# Supplementary Note: Computed Mutations in a Three-Helix Contact with an AbiEii-Family Toxin

## The covered surface

The binder covered a mostly nonpolar patch of its target, formed where two helices met a strand edge and an exposed loop. The target was the nucleotidyl transferase AbiEii toxin from Zetaproteobacteria, a member of a type IV toxin–antitoxin system. The binder was a 68-residue helical miniprotein. All structures and binding effects described here were computed, not measured, and whether any of these designs truly binds is unknown.

Target sequence: MQLSEAASRLLALLDPEGVLIGGICGAVYGVERFTPGVDIAAELDPDVIVQRLHDAGIASDVRRSSEPGDLSWVVHGAYEGIDFQVLPASETGISPARFEMKAGLRIAIISDFITSKCIAAGQQDMHDVAALSLMHPELEQFSRDCAAKHGCLEKLESWLDDQRLKQRYNR

Starting binder sequence: SRKALRNFEALRAQEAGGPVTRAEANAFFDSLHEDGVFSRAFVDTLKRAPVDQALSHLGIVLKALAEA

Predicted starting complex, target first:
């Protein structure tokens, strides 16, 4: 199964309430990181998502959490050997209504992608935001403001000052 | 760019005669670095991934880059 076919199928089942995020989204904007799975942000009840997937013959499971800082739920599964996750769009700063069409796929706009990474605030998330800011200097202030808002500015600044990252992404 | 996408499509067209081999995939990945499309570090990551997964990922990325 091709990754693009899986992404397209999953988006179609969630249309118009879903948009690609995660590693594919970052890669489309130039982040040099390989990812074998599909991540989607959706503005749907997880039980609706699971029902649509089930009706299409796609097995999935809902993982729920009430822990502070966790997403309220994640739907995850595998579609013909390709792992996928569906995340609550409202909790990630993503809106499926704000999208780009890239390679025939609905991709989150770059500012929503950055926002979602700042909310997640991990080291890899801040690496990705720094890479995008170096490639697109006009986004650096937005990225810094967003990282400050979500308490991860120090992590972002560490990556922005990293000489290997500057050499890789600074033209 | 468009060159990288054309070369990728030519490589995928050869699959009519059988799956792309590791050697063929790695030569293609090296050409992406030589042509300035990706860093050496990223190409090395692709070389460690299963061939089908790496090519499937690149199909999306190269198409998107050619559209820009």
């Amino acid at each position: 199964m091709q990754l693009s076919e899986a992404a397209s199928r999953l988006l179609a089942l969630l249309d118009p309430e879903g948009v690609l995020i995660g590693g594919i989204c970052g890669a489309v904007y130039g982040v040099e990181r390989f990812t074998p799975g599909v991540d989607i942000a959706a503005e749907l009840d997880p039980d609706v998502i699971v029902q649509r997937l089930h009706d299409a013959g796609i097995a999935s499971d809902v993982r729920r959490s009430s822990e502070p800082g966790d997403l309220s739920w994640v739907v995850h599964g595998a579609y013909e050997g390709i792992d996928f996750q569906v995340l609550p769009a409202s909790e990630t700063g993503i809106s499926p209504a704000r999208f780009e069409m890239k390679a025939g796929l609905r991709i989150a706009i770059i500012s929503d992608f950055i926002t979602s990474k700042c909310i997640a605030a991990g080291q890899q998330d801040m690496h990705d935001v720094a890479a995008l800011s170096l490639m697109h200097p006009e986004l650096e202030q937005f990225s810094r403001d967003c990282a400050a808002k979500h308490g991860c500015l120090e992590k972002l600044e560490s990556w922005l000052d990293d000489q290997r990252l500057k050499q890789r992404y600074n033209r | 760019s468009r060159k990288a996408l054309r070369n990728f499509e030519a490589l995928r067209a050869q699959e009519a005669g059988g799956p792309v081999t590791r050697a063929e995939a790695n030569a293609f990945f090296d050409s992406l670095h030589e042509d300035g499309v990706f860093s050496r570090a990223f190409v090395d990551t692709l070389k460690r991934a299963p061939v089908d997964q790496a090519l499937s990922h690149l199909g999306i990325v190269l198409k998107a880059l050619a559209e820009a």

On the target, Leu3, Ser4, Ile24, Ala27 and Val28 supplied the helical part of the patch. Ala103 and Leu105 lay on one side of it, and the loop from Glu32 to Pro36, with the aromatic Phe34, on the other. In the starting model, helix 4 of the binder crossed the helical part, while helix 3 and the loop before it met target residues Glu32 to Phe34. Each design below was compared with the current lead, the best design up to that point.

## Helix 4 across the target's helices

The first design combined two helix 4 mutations, Gln53 to Met and Ala64 to Ile. In the presence of both, binding to the target was predicted to be strongly diminished, and the starting design remained the current lead. Gln53 had rested on target Phe34 and Ala64 on target Val28. With the mutations, the model no longer placed the binder with confidence, so no new contacts could be read. Ile is much bulkier than Ala and may have crowded the surface at Val28, but the pair was not separated.

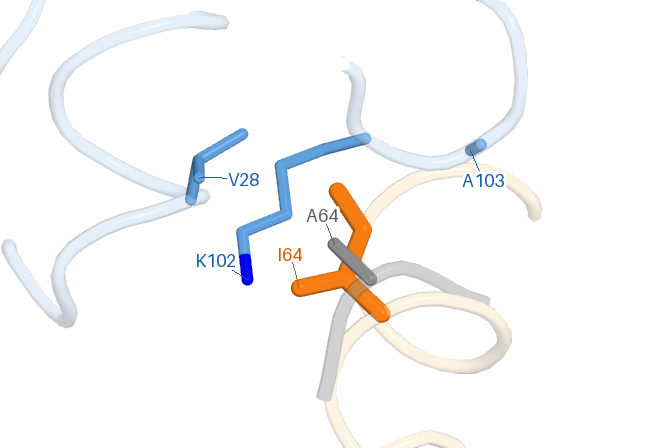
Close-up of Ala64 to Ile near target residues Val28, Lys102 and Ala103, with the old side chain in gray, the new one in orange and the target in blue. Each close-up shows one of several predicted models, with close polar atoms joined by dashes; the description keeps to bonds found in a majority of the models.

The next design carried Val61 to Trp and Lys63 to Ile, also in helix 4. Scored together, the two mutations were predicted to be strongly detrimental, and the lead was kept. Val61 had sat against target Ala27, and Lys63 had touched target Ala103. Neither contact could be traced afterwards, because the predicted binding mode was unreliable. Trp is far larger than Val, which may have been too much beside Ala27, though the share of each mutation stayed unknown.

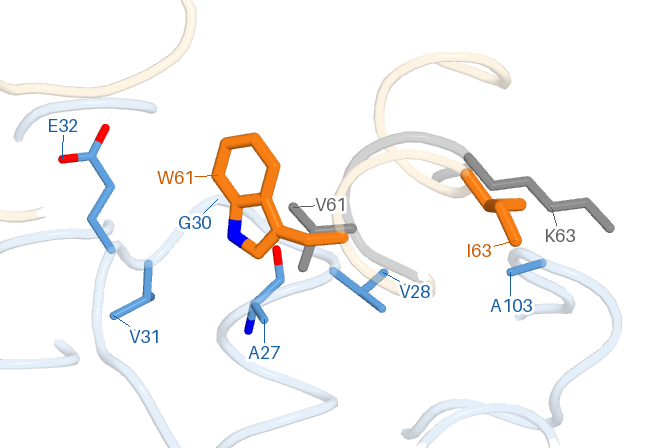
Close-up of Val61 to Trp and Lys63 to Ile, with target residues Ala27, Val28, Gly30, Val31, Glu32 and Ala103.

A single mutation followed, Ser56 to Tyr. Taken on its own, it appeared to disfavor predicted binding strongly, and it was not carried forward. The side chain of Ser56 had hydrogen-bonded to the backbone of target Leu3, a contact suited to a small polar residue. With Tyr the complex could not be modelled with confidence. The likeliest reason is size, since Tyr adds a whole aromatic ring where Ser had fitted closely.

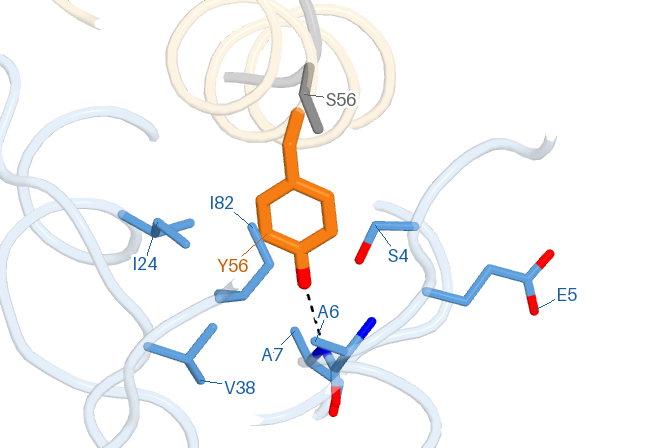
Close-up of Ser56 to Tyr, with target residues including Ser4, Ile24, Val38 and Ile82.

## Helix 3 and the Glu32–Phe34 loop

The following design paired Phe42 to Arg, in helix 3, with Gln53 to Glu, in helix 4. In the presence of this pair, predicted binding appeared greatly diminished, and the lead stood. Phe42 had lain against target Glu32, Arg33 and Phe34, while Gln53 had touched Phe34. The mutated complex had no trustworthy pose. Arg gave up the aromatic, nonpolar surface that Phe had offered to Phe34, a plausible cause, but Glu53 could have contributed too.

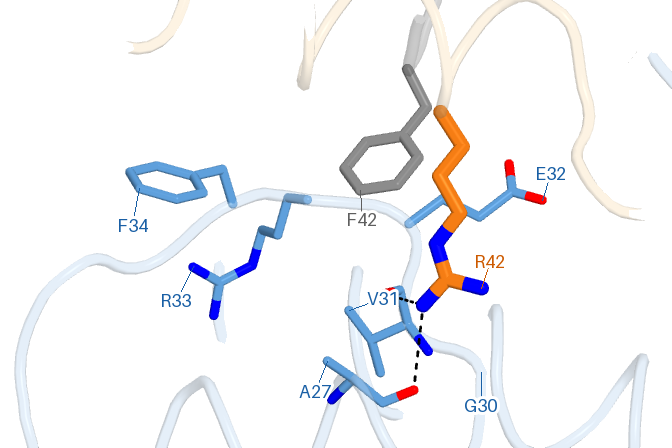
Close-up of Phe42 to Arg, with target residues Ala27, Gly30, Val31, Glu32, Arg33 and Phe34.

Val37 to Gln, in the loop before helix 3, was then combined with Phe42 to Leu. Scored as a pair, they were predicted to be strongly detrimental, so the lead did not change. Val37 had only grazed target Glu32, whereas Phe42 had made the broad contact with Glu32, Arg33 and Phe34. The model again lost a confident arrangement. Leu is nonpolar but has no ring, so loss of aromatic surface may have mattered. The pairing left this unproven.

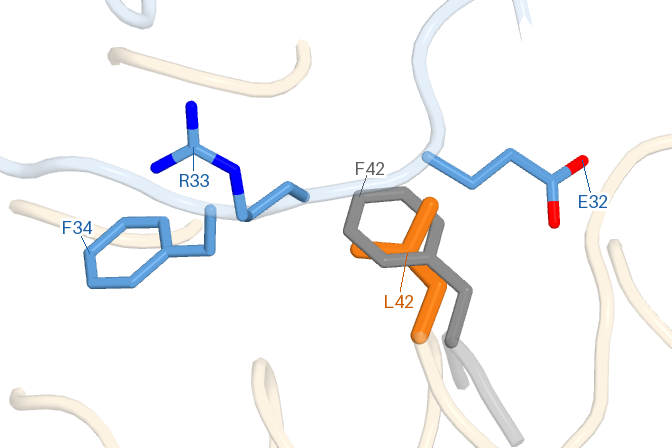
Close-up of Phe42 to Leu, with target residues Glu32, Arg33 and Phe34.

## The middle of helix 4

Two helix 4 mutations came next, Ile60 to Phe and Lys63 to Arg. Taken together, they appeared to disfavor predicted binding strongly, and neither was kept. Ile60 had sat among target Leu3, Ser4, Ile24 and Leu105. Phe60 kept all of these but Leu3, and added Val28 and Ala103. Arg63 came only marginally close to Gln2, Ser4 and Ala103, where Lys63 had rested on Ala103, and a contact between binder Ser39 and target Arg168 disappeared. The larger Phe may have fitted less well, but the contact list alone does not account for so large a drop.

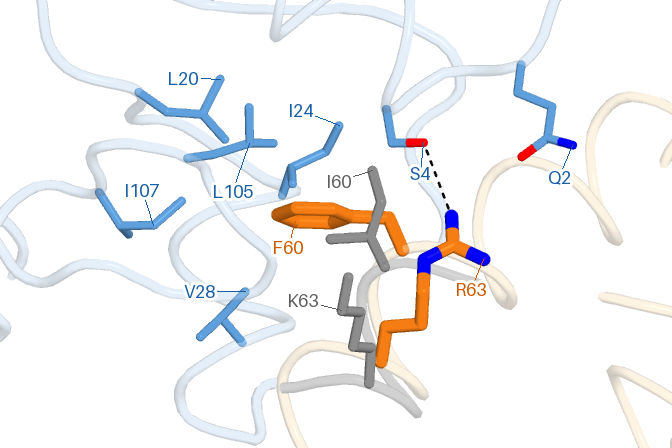
Close-up of Ile60 to Phe and Lys63 to Arg, with target residues including Ser4, Ile24, Val28 and Leu105.

One turn earlier in the helix, the next design changed His57 to Phe. In the presence of this single mutation, predicted binding appeared enhanced, and the design became the new current lead. His57 had touched target Phe34, and its side chain had hydrogen-bonded to the backbone of Thr35. Phe57 gave up that hydrogen bond but lay against Leu3, Ala27, Phe34 and Thr35. The Ser39 contact with Arg168 was also lost. Phe is more hydrophobic than His, which probably suited this largely nonpolar group of neighbors.

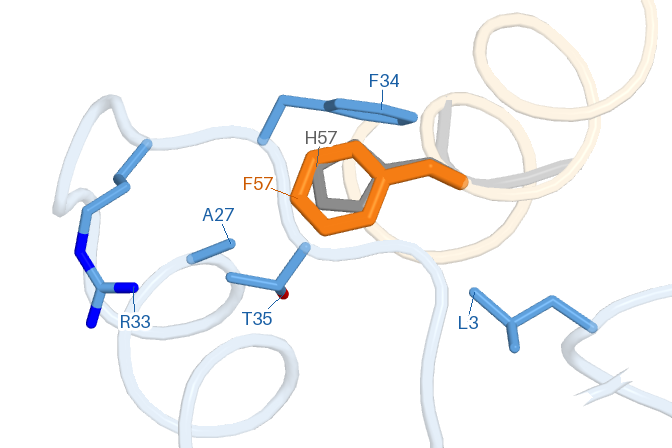
Close-up of His57 to Phe, with target residues Leu3, Ala27, Arg33, Phe34 and Thr35.

## The loops and the end of helix 4

From the Phe57 lead, a design was built with Ser39 to Thr, in the loop before helix 3, and Glu67 to Ile, near the end of helix 4. Scored together, these mutations were predicted to be strongly detrimental, and the Phe57 lead was retained. Thr39 kept the backbone and side-chain hydrogen bonds to target Glu32, but lost the one to Arg168. The side chain of Glu67 had hydrogen-bonded to the backbone of target Ala103, while Ile67 held no lasting contact. Ile cannot form such a side-chain hydrogen bond, a probable part of the loss.

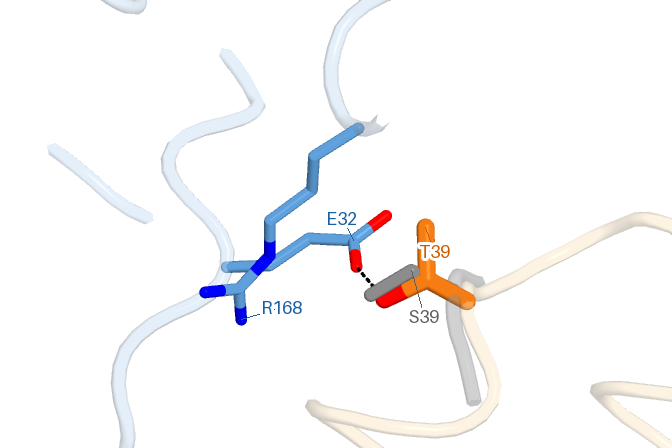
Close-up of Ser39 to Thr, with target residues Glu32 and Arg168.

Gly17 to Gln, in helix 1, was then joined with Ala49 to Glu, in the loop before helix 4. Taken together, they appeared to favor predicted binding, and both were carried forward in a new current lead. Position 17 had no lasting target contact before or after. Position 49 touched target Phe34 both as Ala and as Glu. The contacts therefore do not explain the gain, and it cannot be assigned to either mutation.

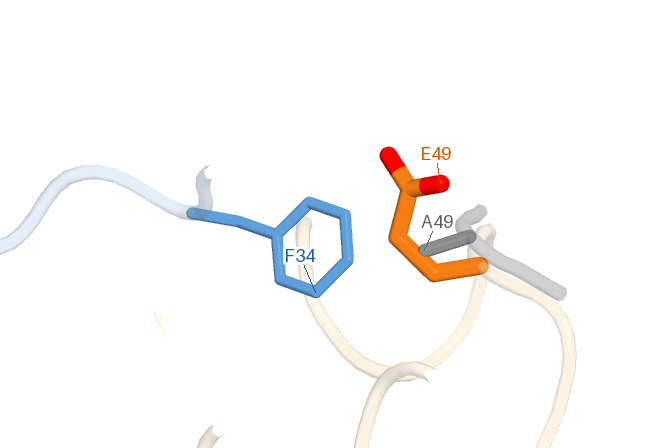
Close-up of Ala49 to Glu beside target residue Phe34.

## The contacts around target Phe34

Phe42 to Arg was made again, this time alone and on the improved lead. In its presence, predicted binding appeared severely diminished, and the lead was left as it was. Phe42 still covered Glu32, Arg33 and Phe34 of the target before the change, and with Arg42 no confident placement emerged. With no companion mutation, the loss belonged to this position. A charged, flexible side chain was probably a poor substitute for an aromatic ring beside Phe34.

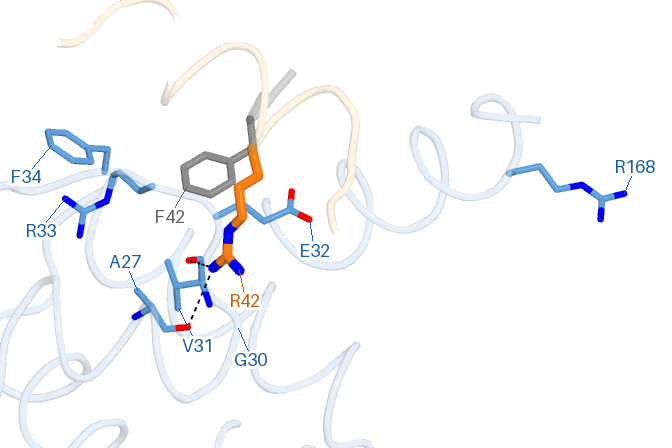
Close-up of Phe42 to Arg on the updated lead, with target residues including Glu32, Arg33, Phe34 and Arg168.

Another design placed Phe42 to Val alongside Lys63 to Glu. Scored as a pair, the mutations were predicted to be strongly detrimental, and they were dropped. The binder's pose became uncertain, leaving no view of what replaced the Phe42 contacts or the touch of Lys63 on target Ala103. Val is nonpolar but much smaller than Phe, so it probably covered too little of the loop. The charge reversal at position 63 may also have played a part.

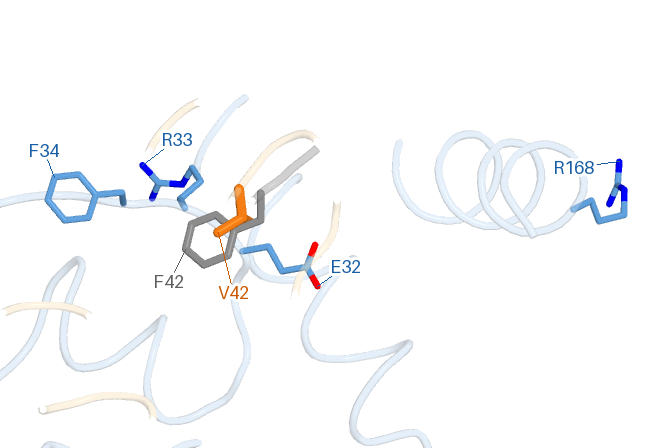
Close-up of Phe42 to Val, with target residues Glu32, Arg33, Phe34 and Arg168.

Phe57 to Asn was tested with Ala64 to Val, both in helix 4. Taken together, they appeared to disfavor predicted binding strongly, and the lead kept Phe57 and Ala64. Phe57 had lain against Leu3, Ala27, Phe34 and Thr35 of the target, and Ala64 against Val28. Neither set of contacts survived in a pose that could be trusted. Asn is small and polar, a likely mismatch for the nonpolar surroundings of position 57, though Val64 remained a possible contributor.

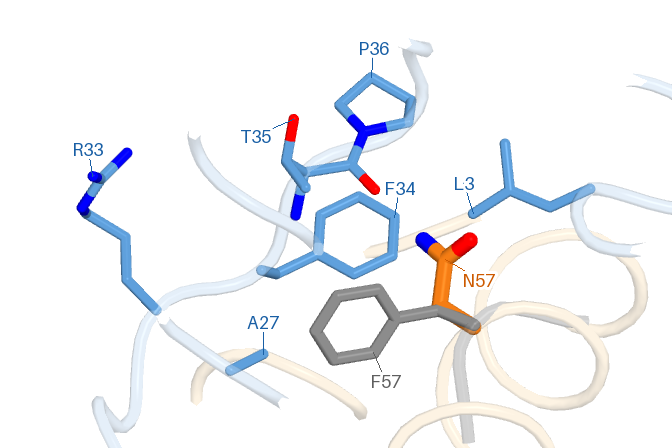
Close-up of Phe57 to Asn, laid onto the earlier design's pose, with target residues including Leu3, Ala27, Phe34 and Thr35.

## From the target's first residues to its Phe34 loop

Arg12 to Ile, in helix 1, was combined with Phe38 to Trp, in the loop before helix 3. In the presence of both, predicted binding appeared diminished, plainly though less drastically than in many other designs, and the lead stood. Arg12 had hydrogen-bonded to target Gln2, while Ile12 rested on Met1 instead. Trp38 stayed against Glu32, as Phe38 had, and binder Ser56 gained a contact with Met1. Loss of the polar link to Gln2 may have outweighed the new nonpolar contacts.

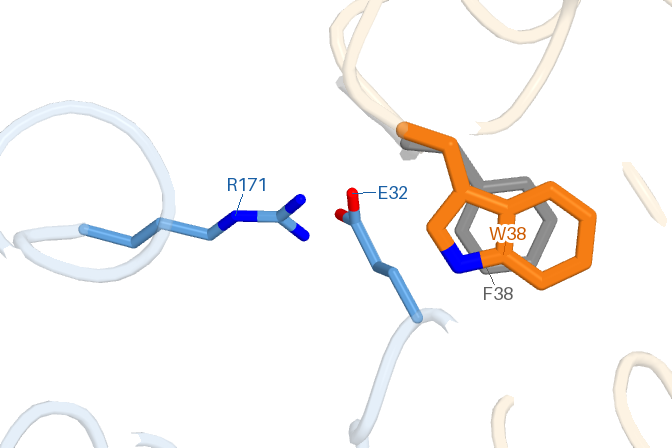
Close-up of Phe38 to Trp, with target residues Glu32 and Arg171.

The next design made one mutation, Phe57 to Ile. Scored by itself, it was predicted to be strongly detrimental, and Phe57 was retained. Ile57 still touched Leu3, Ala27 and Phe34, and it gained Ile24 but lost Thr35. Elsewhere, binder Thr45 gained a contact with Phe34. Phe38 lost its contact with Glu32, Ser39 its backbone hydrogen bond to Glu32, and Phe42 its contact with Arg33. Ile is hydrophobic but not aromatic, which suggests that position 57 needed the ring as well as nonpolar character.

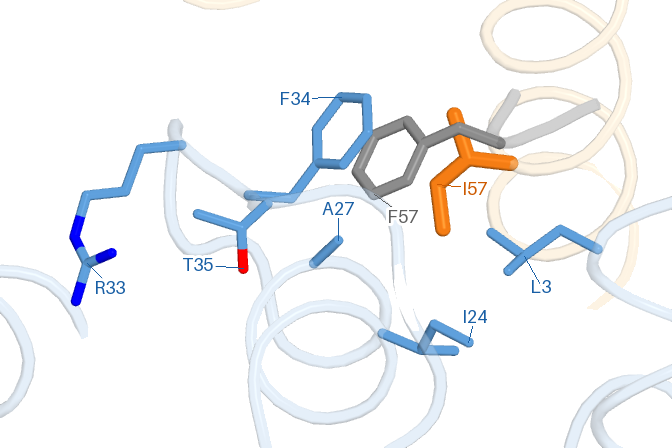
Close-up of Phe57 to Ile, with target residues Leu3, Ile24, Ala27, Arg33, Phe34 and Thr35.

Ala25 to Gly, in helix 2, then came together with Ala54 to Val, in helix 4. Taken as a pair, they appeared to favor predicted binding, and both entered the new current lead. Position 25 had no lasting contact with the target in either form. Ala54 had only skimmed target Phe34, whereas Val54 settled against it. The larger nonpolar side chain offers a reasonable explanation, but the effect of Gly25 was not isolated.

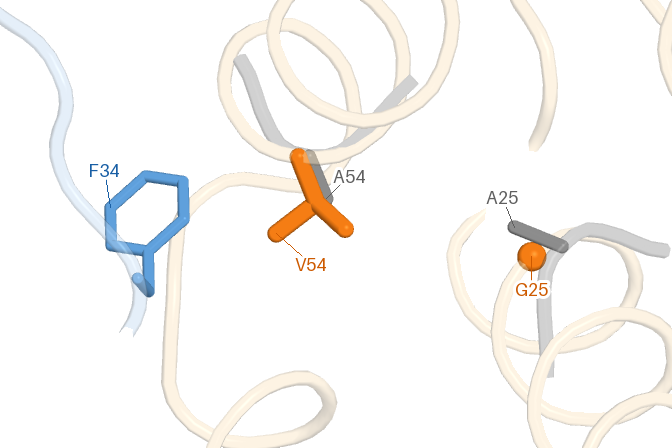
Close-up of Ala54 to Val and Ala25 to Gly beside target residue Phe34.

## The Val28 and Ala103 side

On this lead, Ala64 to Val was paired with Glu67 to Tyr. In the presence of the two mutations, predicted binding appeared strongly diminished, and the lead was unchanged. Val64 kept its contact with target Val28 and added Lys102. Tyr67 had no lasting contact, so the Glu67 hydrogen bond to the backbone of Ala103 was gone. Arg12 also lost its hydrogen bond to Gln2, and Val61 its contact with Ala27. The lost polar contacts probably cost more than the added one returned.

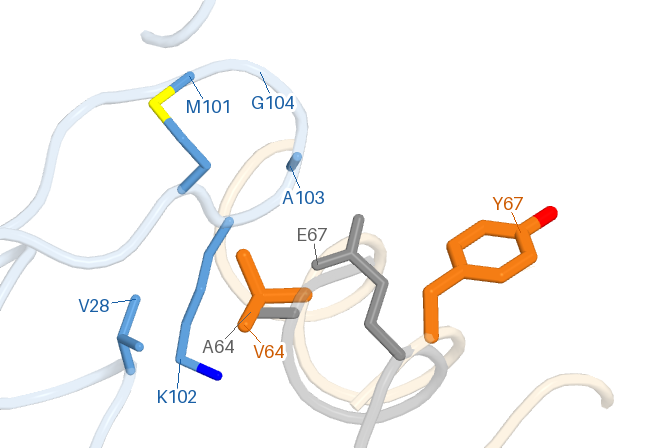
Close-up of Ala64 to Val and Glu67 to Tyr, with target residues Val28, Met101, Lys102, Ala103 and Gly104.

Phe38 to Tyr and Glu67 to Arg made up the following design. Scored together, they were predicted to be strongly detrimental, and neither was adopted. Tyr38 rested on target Glu32 more firmly than Phe38, which had barely reached it. Arg67 held no steady contact, and the hydrogen bond from Glu67 to the backbone of Ala103 vanished. That loss is the likelier source of the decline, though the mutations were not tested apart.

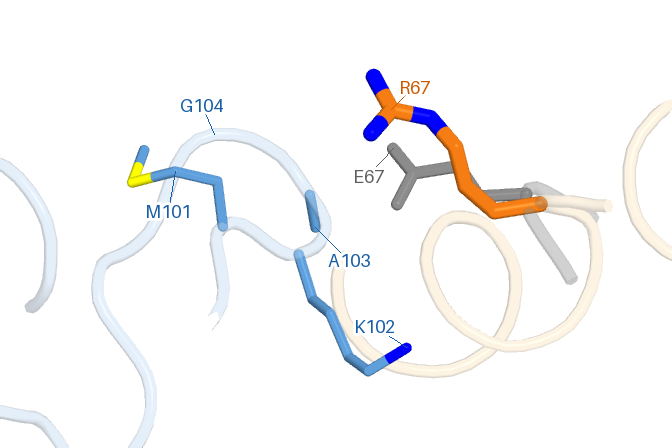
Close-up of Glu67 to Arg, with target residues Met101, Lys102, Ala103 and Gly104.

Two mutations near the binder's ends were then combined, Glu9 to Arg in helix 1 and Ala68 to Gln at the last residue. Taken together, they appeared to be neutral for predicted binding, and the lead was not replaced. Position 9 had no lasting target contact in either form, and Gln68 merely brushed Val28. With so little changed at the interface, a negligible effect was unsurprising.

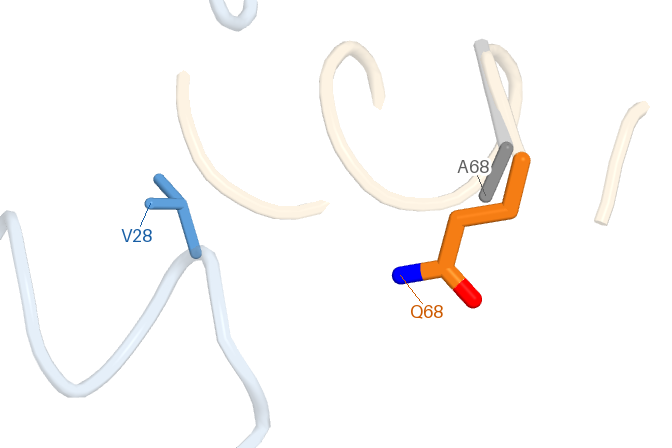
Close-up of Ala68 to Gln beside target residue Val28.

## The target's amino terminus and Ala27

Ser56 to Tyr returned in a design that also carried Val61 to Tyr. In the presence of this pair, predicted binding appeared greatly diminished, and the lead kept Ser56 and Val61. Tyr56 lay against target Met1, Gln2 and Leu3, but the hydrogen bond to the Leu3 backbone was lost. Tyr61 held Ala27 and gained Gly30, including a hydrogen bond to its backbone. Meanwhile Arg12 lost Gln2, Phe42 lost Phe34, and Phe57 lost Leu3. The two bulky rings probably disturbed neighboring contacts more than they helped.

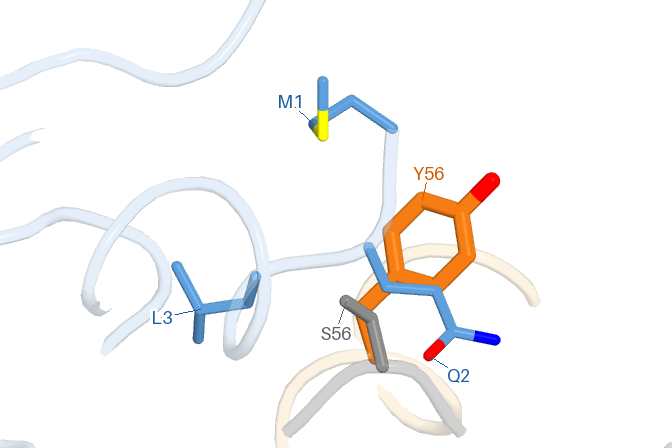
Close-up of Ser56 to Tyr, with target residues Met1, Gln2 and Leu3.

## The final design

The best design overall was the lead carrying Gly17 to Gln, Ala25 to Gly, Ala49 to Glu, Ala54 to Val and His57 to Phe. Its predicted binding was far better than that of the starting design, and its interface was modelled with confidence.

Final binder sequence: SRKALRNFEALRAQEAQGPVTRAEGNAFFDSLHEDGVFSRAFVDTLKREPVDQVLSFLGIVLKALAEA

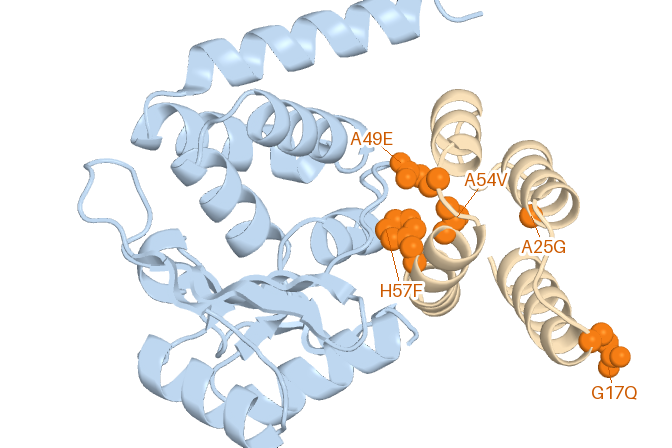
The whole final complex, with the target in pale blue, the binder in pale orange and the side chains that differ from the start as orange spheres.

## What this target wants from a binder

The predictions favored aromatic side chains at two binder positions facing the target's Phe34 loop. At position 57, Phe was preferred to both His and Ile in single-mutation comparisons, and Asn also failed, though in a pair. At position 42, Arg alone was strongly disfavored, and Leu and Val fared badly in combinations. Val54 probably helped by filling space beside Phe34, but it arrived with Gly25.

Along the target's helices, the predictions favored compact side chains. Ser56 hydrogen-bonded to the backbone of Leu3, and Tyr there was strongly disfavored even alone. Val61 beside Ala27 and Ala64 beside Val28 were best left small. Every larger replacement tried at either position fell in a losing design, always with a partner mutation. Ile60 also appeared well suited to its nonpolar pocket, with the same reservation.

At the edges, polar contacts seemed worth keeping. Glu67 hydrogen-bonded to the backbone of Ala103, and designs with Ile, Tyr or Arg there lost that bond and were all strongly disfavored, though never as single mutations. Arg12 with Gln2, and Ser39 with Glu32, deserve similar but more tentative protection. The predictions therefore advise against removing the rings at 42 and 57, adding bulk at 56, 61 or 64, or giving up the acid at 67. Positions away from the interface appeared more tolerant, although the benefit seen with Gln17 and Glu49 remained unexplained.